# Fitting a minibinder to strands and loops on a DUF4265 protein

The site on this DUF4265 domain-containing protein, from Niveispirillum sp. SYP-B3756, posed a mixed chemical problem. Its strands and loops placed greasy and aromatic side chains beside acidic ones and exposed backbone. A binder had to cover the nonpolar surfaces without stranding polar groups that would otherwise bond to water.

Target sequence: MKLMIVELAEGAPQLGREGLWVRHLVDNVYVLDNIPFYAYGIACNDEVYAEPVGSDLVFKGIRGRKGHSVYRVAFDMENLDSPNDINEFLENIKNFGCSFEGCDGRLFAIDVPLGVDVHSLYKYFQNGEDKGLWEFEEGHYGTRS

Starting minibinder, 75 residues: RIPDEEVRLSDDAVLYIYLDRERGVIALEVETSQGSVRFVYTEDSGIVIVKPGVTLSEEDLQKALEAAEAFAARQ

Modelled complex:
């Protein structure tokens, strides 16, 4: 597995770059093997072009898609009653058929495979945001390609 | 599990440096009272975020970069 560097858009978090884990497929083509927290327009299992720049492997574009979507959820810790709120969220994510990566128990990146009912999932995210439990964003909306 | 180096960045921030030989990277974790953040250090990109969390001051980021550079130079 190799670290791929992705340049982030203006207004991105500190430093302006995100590191994502990829597996080599062939030539300069790699497969994304983790869920982006900041990068937009890239999702798990995407086939990507990447090239060496100095000692780094740098993202250069999408080669192919596998239909995954990406969401991020940041909990408002001040509005949680107990740790059970986050555990319930994670169980619901699993029940939708998604996987996730977390940081400090507050920020989660969500991988949504092709075939998951993304409309119901979006309503779930919106409902939690309306209640003040979290903020969420869509990193990428996936379709079959 | 056990950091290869521990560096205090400020009153509230401590940097842990790990040489991850399996992945071939220098991994960084900064812990504060408000949370943590994880990076990787490379010679050409410096500090690259891999697991977000707390936002560090520019001063703490600069100190983390300098510590990572010094650590890398000894490898």
């Amino acid at each position: 597995m190799k670290l791929m560097i992705v340049e982030l858009a203006e207004g991105a978090p500190q430093l302006g770059r995100e590191g994502l884990w990829v597996r080599h497929l062939v030539d300069n083509v790699y497969v994304l093997d983790n869920i982006p927290f900041y990068a937009y327009g890239i999702a798990c299992n995407d086939e990507v072009y990447a090239e060496p720049v100095g000692s780094d492997l740098v993202f250069k574009g999408i080669r192919g898609r596998k239909g995954h979507s990406v969401y991020r959820v940041a909990f408002d810790m001040e509005n949680l009653d107990s740790p059970n709120d986050i555990n319930e969220f994670l169980e619901n994510i699993k029940n939708f058929g998604c996987s996730f990566e977390g940081c400090d128990g507050r920020l989660f990146a969500i991988d949504v495979p092709l075939g998951v009912d993304v409309h119901s999932l979006y309503k779930y995210f919106q409902n939690g945001e309306d209640k003040g439990l979290w903020e969420f964003e869509e990193g990428h909306y996936g379709t079959r390609s | 599990r056990i950091p290869d180096e521990e560096v205090r960045l400020s009153d509230d921030a401590v940097l842990y440096i790990y040489l991850d030989r399996e992945r071939g990277v220098i991994a960084l974790e900064v812990e504060t009272s408000q949370g943590s953040v994880r990076f990787v250090y490379t010679e050409d990109s410096g500090i690259v975020i891999v697991k977000p969390g707390v936002t560090l001051s520019e001063e703490d980021l600069q100190k983390a970069l300098e510590a990572a550079e010094a650590f890398a130079a000894r490898q």

All structures and binding outcomes here came from computational prediction, and none was measured in the lab. A script edited the binder, and each variant was built from and compared with the incumbent, the best design so far.

## Leu56Phe and Leu61Met

This pair was predicted to be harmful. Binder position 56, in a loop, lost its backbone hydrogen bond to the target's Gln14. In the helix, Leu61 had packed against the target's Gln14 and Leu15, whereas methionine reached only Gln14. Either loosening could have mattered.

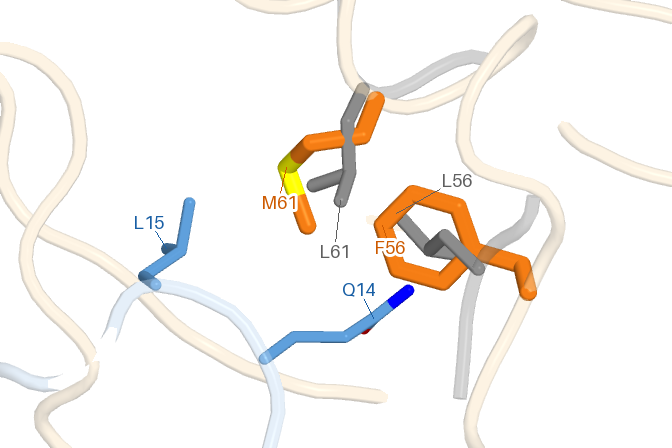
Leu61Met and Leu56Phe near the target's Gln14 and Leu15, with old side chains gray, new ones orange and target residues blue. Throughout, dashed lines are the polar contacts of just the one model drawn; the discussion ignores those that don't recur across predictions.

## Gly53Asp

Gly53Asp was predicted to be very harmful, leaving no reliable binding arrangement. The binder's loop glycine had just grazed the target's Cys103 and Asp104. Aspartate may have crowded that spot or been repelled by the nearby acid.

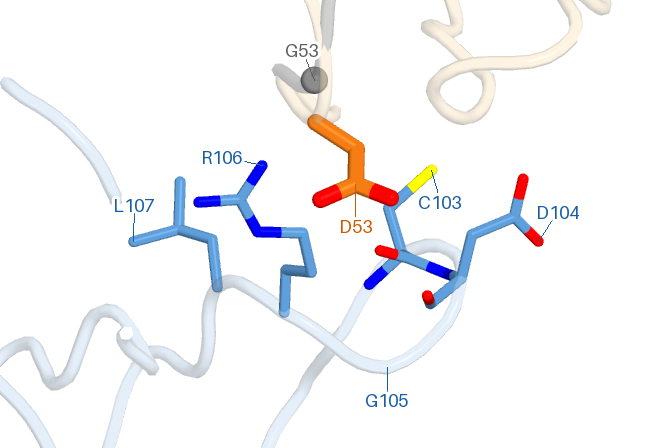
Gly53Asp beside the target's Cys103, Asp104 and Arg106.

## Ser36Tyr, Ile47Gln, Ile49Tyr and Ser57Asn

Together these were predicted to be severely harmful, and the binder could not be placed with confidence. Ser36 had hydrogen-bonded to the target's Asp104, Ile47 had covered its Leu15, and Ile49 had paired backbones with its Gly19. Binder Ser57 had no steady contact. With several contact points changed, no single culprit emerged.

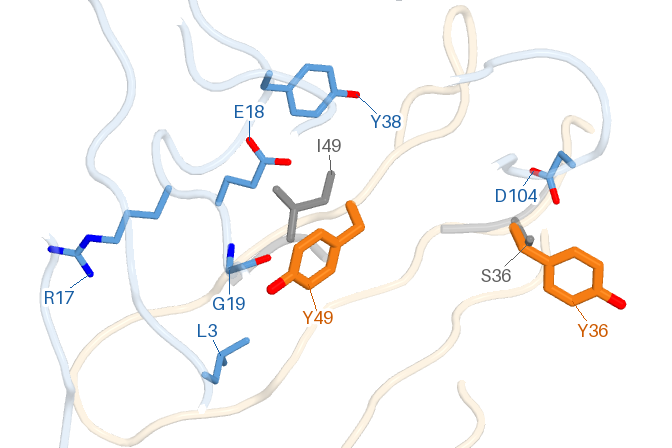
Ile49Tyr and Ser36Tyr laid onto the earlier design's pose, near the target's Gly19, Tyr38 and Asp104.

## Ser36Arg

This edit was predicted to be harmless but no real gain, so the incumbent stayed. Arginine replaced serine's side-chain hydrogen bond to the target's Asp104 with a salt bridge. Meanwhile binder Phe39 and Leu61 slipped off the target's Leu15, perhaps cancelling the benefit.

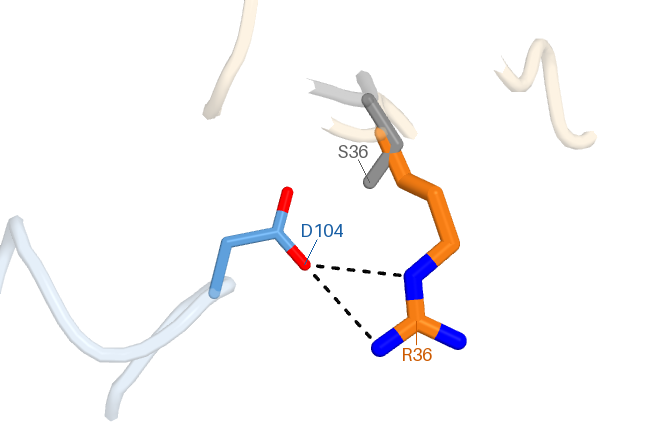
Ser36Arg with the target's Asp104.

## Gly35Met

Methionine here was predicted to be harmful. Glycine, in the binder's fourth strand, had only brushed the target's Asp104, while methionine packed against both Asp104 and Arg106. The added contact did not explain the decline, though this position may have needed glycine's small size or flexibility.

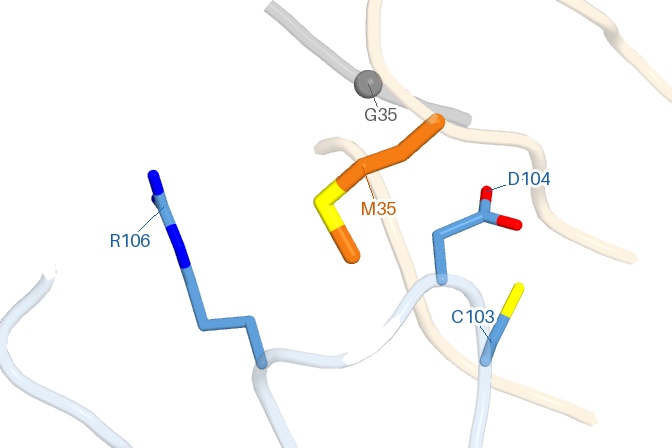
Gly35Met near the target's Cys103, Asp104 and Arg106.

## Pro52Ser and Leu56Arg

The prediction was strongly harmful, with no trustworthy complex to inspect. Pro52, in the binder's fifth strand, had nestled against the target's Phe37, Tyr38 and Leu107, and Leu56 had bonded through its backbone to the target's Gln14. The edits' effects could not be separated.

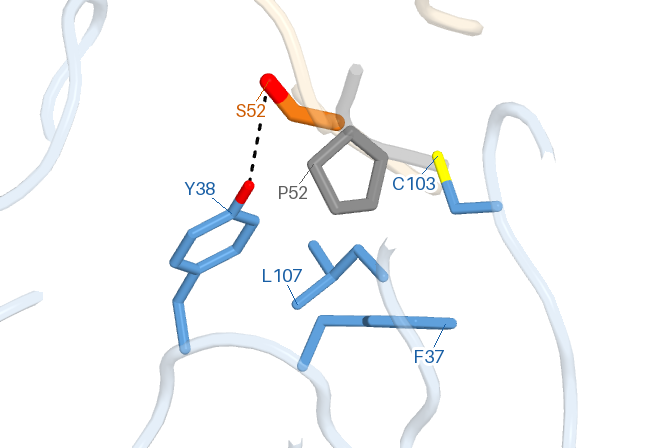
Pro52Ser by the target's Phe37, Tyr38 and Leu107.

## Arg23Gln, Asp44Tyr, Pro52Tyr and Leu61Phe

This set was predicted to be harmful. Binder positions 23 and 61 kept their partners, but Tyr44 exchanged hydrogen bonds to the target's Ser55 for packing. Tyr52 held only the target's Tyr38 among proline's former neighbours. A new salt bridge from binder Lys51 to the target's Glu101 apparently could not compensate.

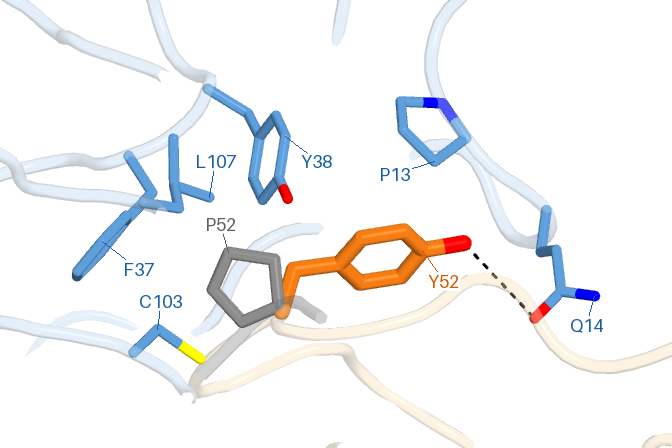
Pro52Tyr near the target's Phe37, Tyr38 and Leu107.

## Asp44Ser and Pro52Ala

These were predicted to be harmless, about level with the incumbent, and were not kept. Ser44 preserved the hydrogen bonds to the target's Ser55 while removing a negative charge near its Asp56. Ala52 touched the target's Tyr38 but no longer Phe37 or Leu107. A gain may have offset a loss.

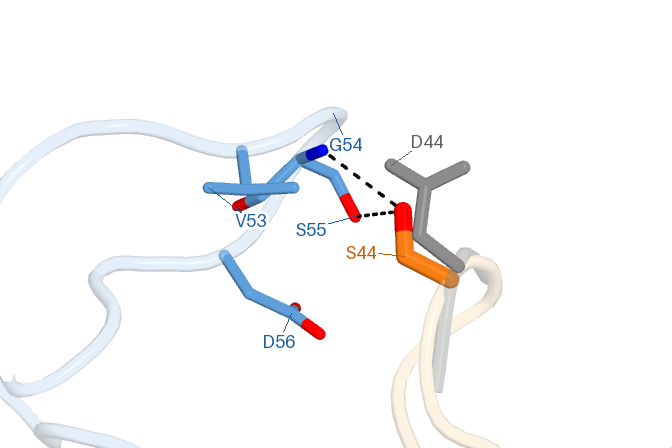
Asp44Ser beside the target's Ser55 and Asp56.

## Val40Arg and Glu58Lys

A very harmful result was predicted, with no dependable placement of the binder. Val40 had rested on the target's Leu3, while Glu58, in the binder's helix, lacked a steady partner. Putting a long, charged side chain against leucine was the likelier problem, although it was not tested alone.

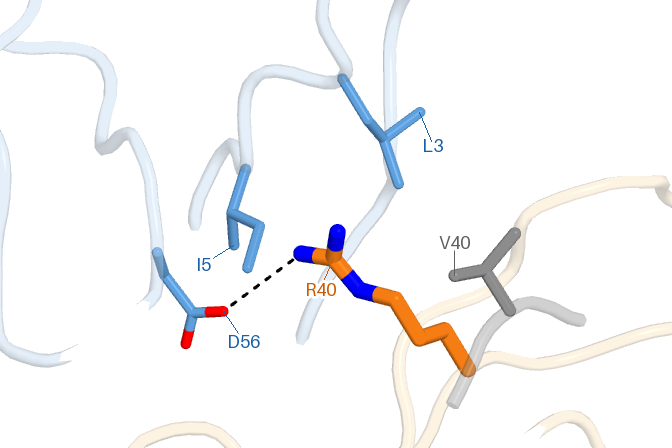
Val40Arg near the target's Leu3, Ile5 and Asp56.

## Ile47Leu

This swap was predicted to be helpful and became the incumbent. Isoleucine had packed on the target's Leu15; leucine only skimmed Leu15 and Arg17, but binder Ile49 now reached Leu15. Moving the side chain's branch point outward may have let the fifth strand settle better.

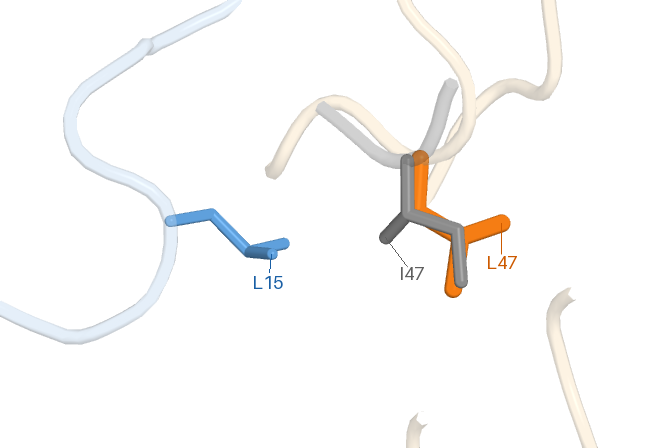
Ile47Leu with the target's Leu15.

## Pro52Ser and Leu61Ile

In combination, these were predicted to be harmful. Ser52 hydrogen-bonded to the target's Tyr38 but gave up its Phe37 and Leu107, while Ile61 kept leucine's partners. Binder Val50 also left the target's Gly19, and binder Glu29 approached the like-charged Asp104 of the target. These shifts may have outweighed the new bonding.

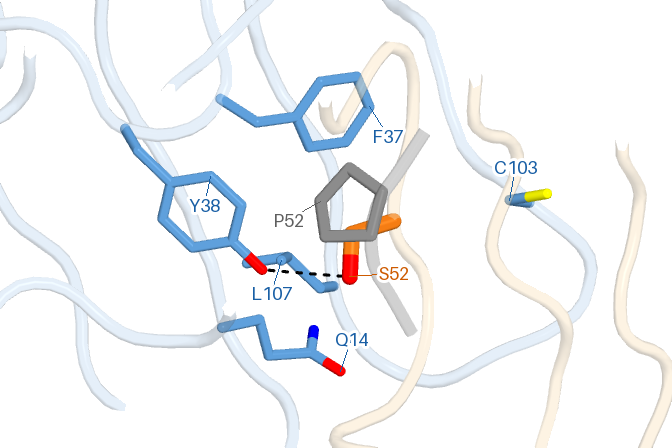
Pro52Ser near the target's Phe37, Tyr38 and Leu107.

## Asp44His and Pro52Ile

This variant was predicted to be markedly harmful. His44 packed on the target's Val53 and Asp56 but lost the hydrogen bonds to its Ser55. Ile52 touched the target's Pro13 and Tyr38 while leaving Phe37 and Leu107. As with the earlier tyrosines, larger residues seemed a poor trade at one or both positions.

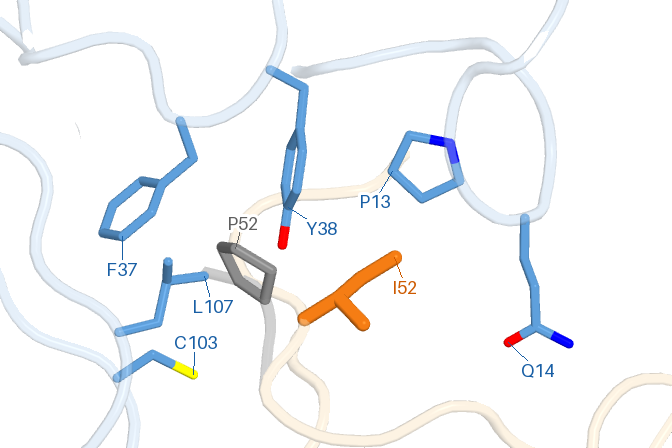
Pro52Ile by the target's Pro13, Phe37 and Tyr38.

## Gln34Asp, Ser36Arg, Ile49Val and Pro52Ser

The combination was predicted to be helpful, and all four edits entered the incumbent. Binder position 34, previously without a steady contact, now paired backbones with the target's Arg106. Arg36 did likewise with the target's Cys103 and formed a salt bridge to its Asp104.

The smaller Val49 left the target's Leu15 but added a backbone bond to Arg17 alongside that to Gly19. Ser52 hydrogen-bonded to the target's Gln14 and Tyr38 and stayed against Phe37. Broader backbone pairing plausibly helped, but no edit could take sole credit: Ser36Arg alone had been neutral, and Pro52Ser had appeared in harmful variants.

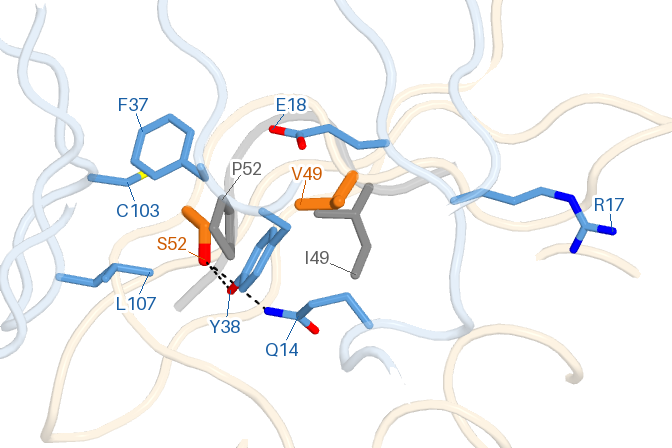
Ile49Val and Pro52Ser with the target's Gln14, Arg17, Phe37 and Tyr38.

## Thr42Tyr and Ser52Val

These were predicted to be highly harmful and yielded no convincing complex. Thr42 had hydrogen-bonded to the target's Asp56, and Ser52 to its Gln14 and Tyr38. Tyrosine would hold its hydroxyl much farther out and valine has none, so either edit could have broken a close polar fit.

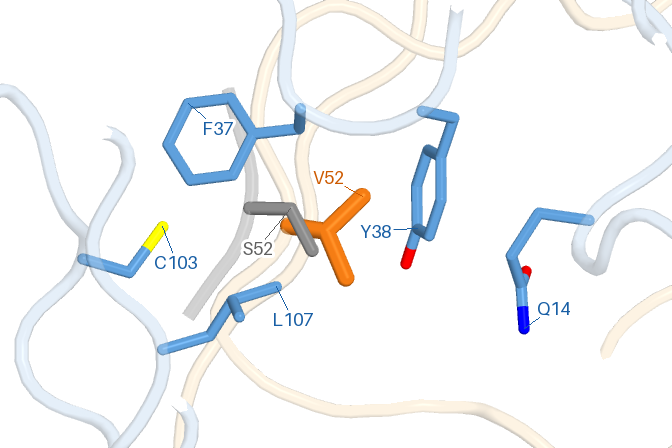
Ser52Val near the target's Gln14, Phe37 and Tyr38.

## Asp34Pro, Val40Thr, Val49Gly and Leu56Ile

The predicted effect was again very harmful, with the binder's placement uncertain. Proline lacks the backbone NH that Asp34 could offer the target's Arg106. Threonine made the residue facing the target's Leu3 more polar, and glycine stripped the side chain from Val49, central to the strand pairing. Binder Leu56 had been only marginally in contact. Several causes were therefore plausible.

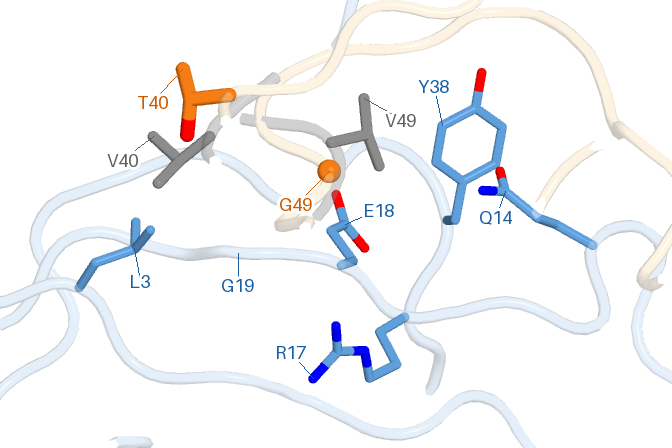
Val49Gly and Val40Thr near the target's Leu3, Glu18, Gly19 and Tyr38.

## Val37Ala and Thr42Arg

This pair was predicted to be strongly harmful. Arg42 replaced threonine's hydrogen bond to the target's Asp56 with a salt bridge and also bonded to its Ser55 backbone. Binder position 37 went from grazing the target's Gln14 and Cys103 to grazing Gln14 alone. These contacts did not account for so large a drop.

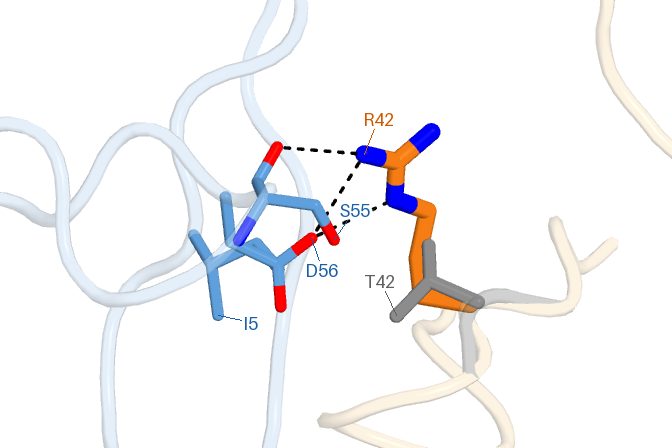
Thr42Arg with the target's Ser55 and Asp56.

## Gly35Ser

Small as it was, this edit was predicted to be very harmful. Glycine had lain lightly along the target's Cys103, Asp104 and Gly105, whereas serine grazed only Asp104. The flanking binder residues, Asp34 and Arg36, lost their backbone bonds to the target's Arg106 and Cys103. Together with the methionine result, this suggested that a side chain here disturbed the fit against the loop.

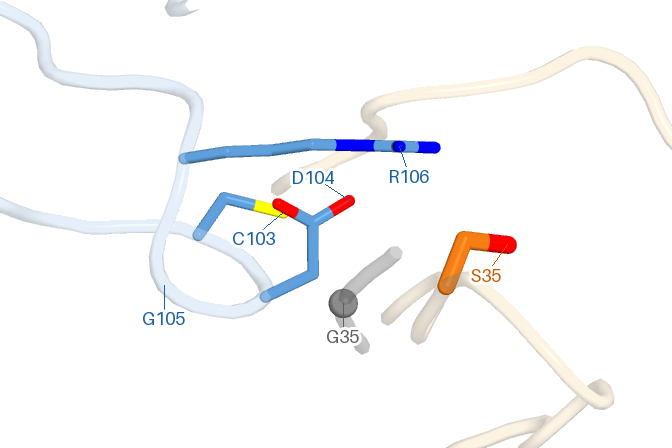
Gly35Ser beside the target's Cys103, Asp104, Gly105 and Arg106.

## Phe39Tyr and Ser57Pro

These edits were predicted to be helpful and were both kept. Phe39 had scarcely reached the target's Gln14; tyrosine packed against it and hydrogen-bonded to it, while binder Ser52 released its own bond to Gln14. Binder position 57 had no steady contact before or after. The new hydroxyl was the visible explanation, but proline may also have stiffened the loop.

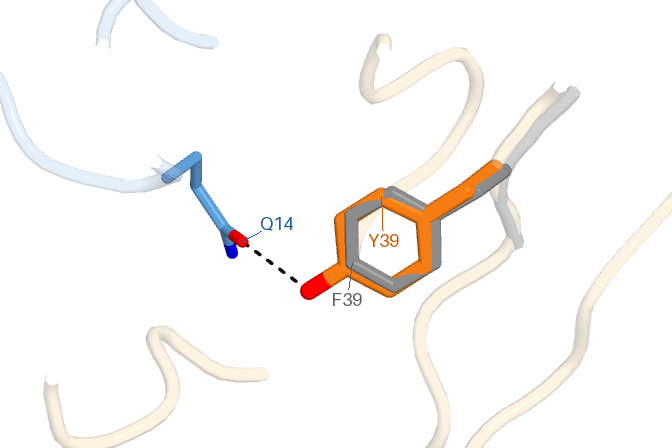
Phe39Tyr with the target's Gln14.

## What this target wants from a binder

The best design carried Gln34Asp, Ser36Arg, Phe39Tyr, Ile47Leu, Ile49Val, Pro52Ser and Ser57Pro. It was predicted to be far better than the start, with a confidently modelled interface.

Final sequence: RIPDEEVRLSDDAVLYIYLDRERGVIALEVETSDGRVRYVYTEDSGLVVVKSGVTLPEEDLQKALEAAEAFAARQ

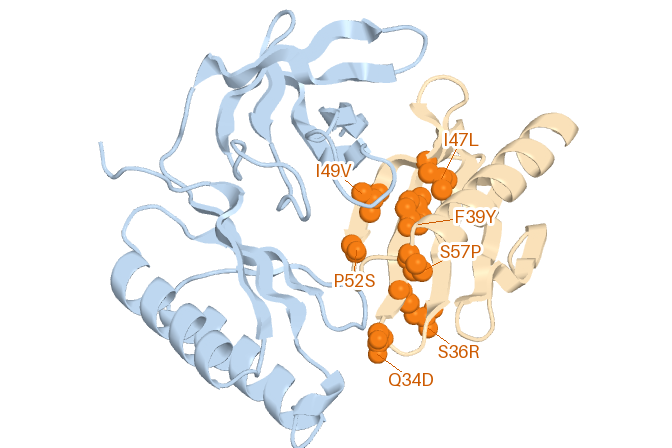
The final complex, with the target pale blue, the binder pale orange and side chains that differ from the start as orange spheres.

The predictions favored backbone pairing in two places. Binder Val49 bonded to the target's Arg17 and Gly19, while binder Asp34, Arg36 and Gly53 bonded along its stretch from Cys103 to Leu107. Glycine was preferred at binder positions 35 and 53, where every replacement tried was harmful even as a lone edit.

Around that framework, the favored designs used aliphatic side chains for the greasy patches: Val40 and Val50 on the target's Leu3, Val48 on its Ile5, and Leu47, Leu61 and Leu65 on its Leu15. Polar groups found matching partners, with binder Tyr39 at the target's Gln14, Arg36 at its Asp104, Ser52 at its Tyr38, Thr42 at its Asp56, and Asp44 at its Ser55.

The predictions argued against bulkier residues at binder positions 42, 44 and 52 and polar ones at 40, though that evidence came from combined edits. They also gave no reason to chase salt bridges for their own sake: new ones appeared in helpful, neutral and harmful variants alike.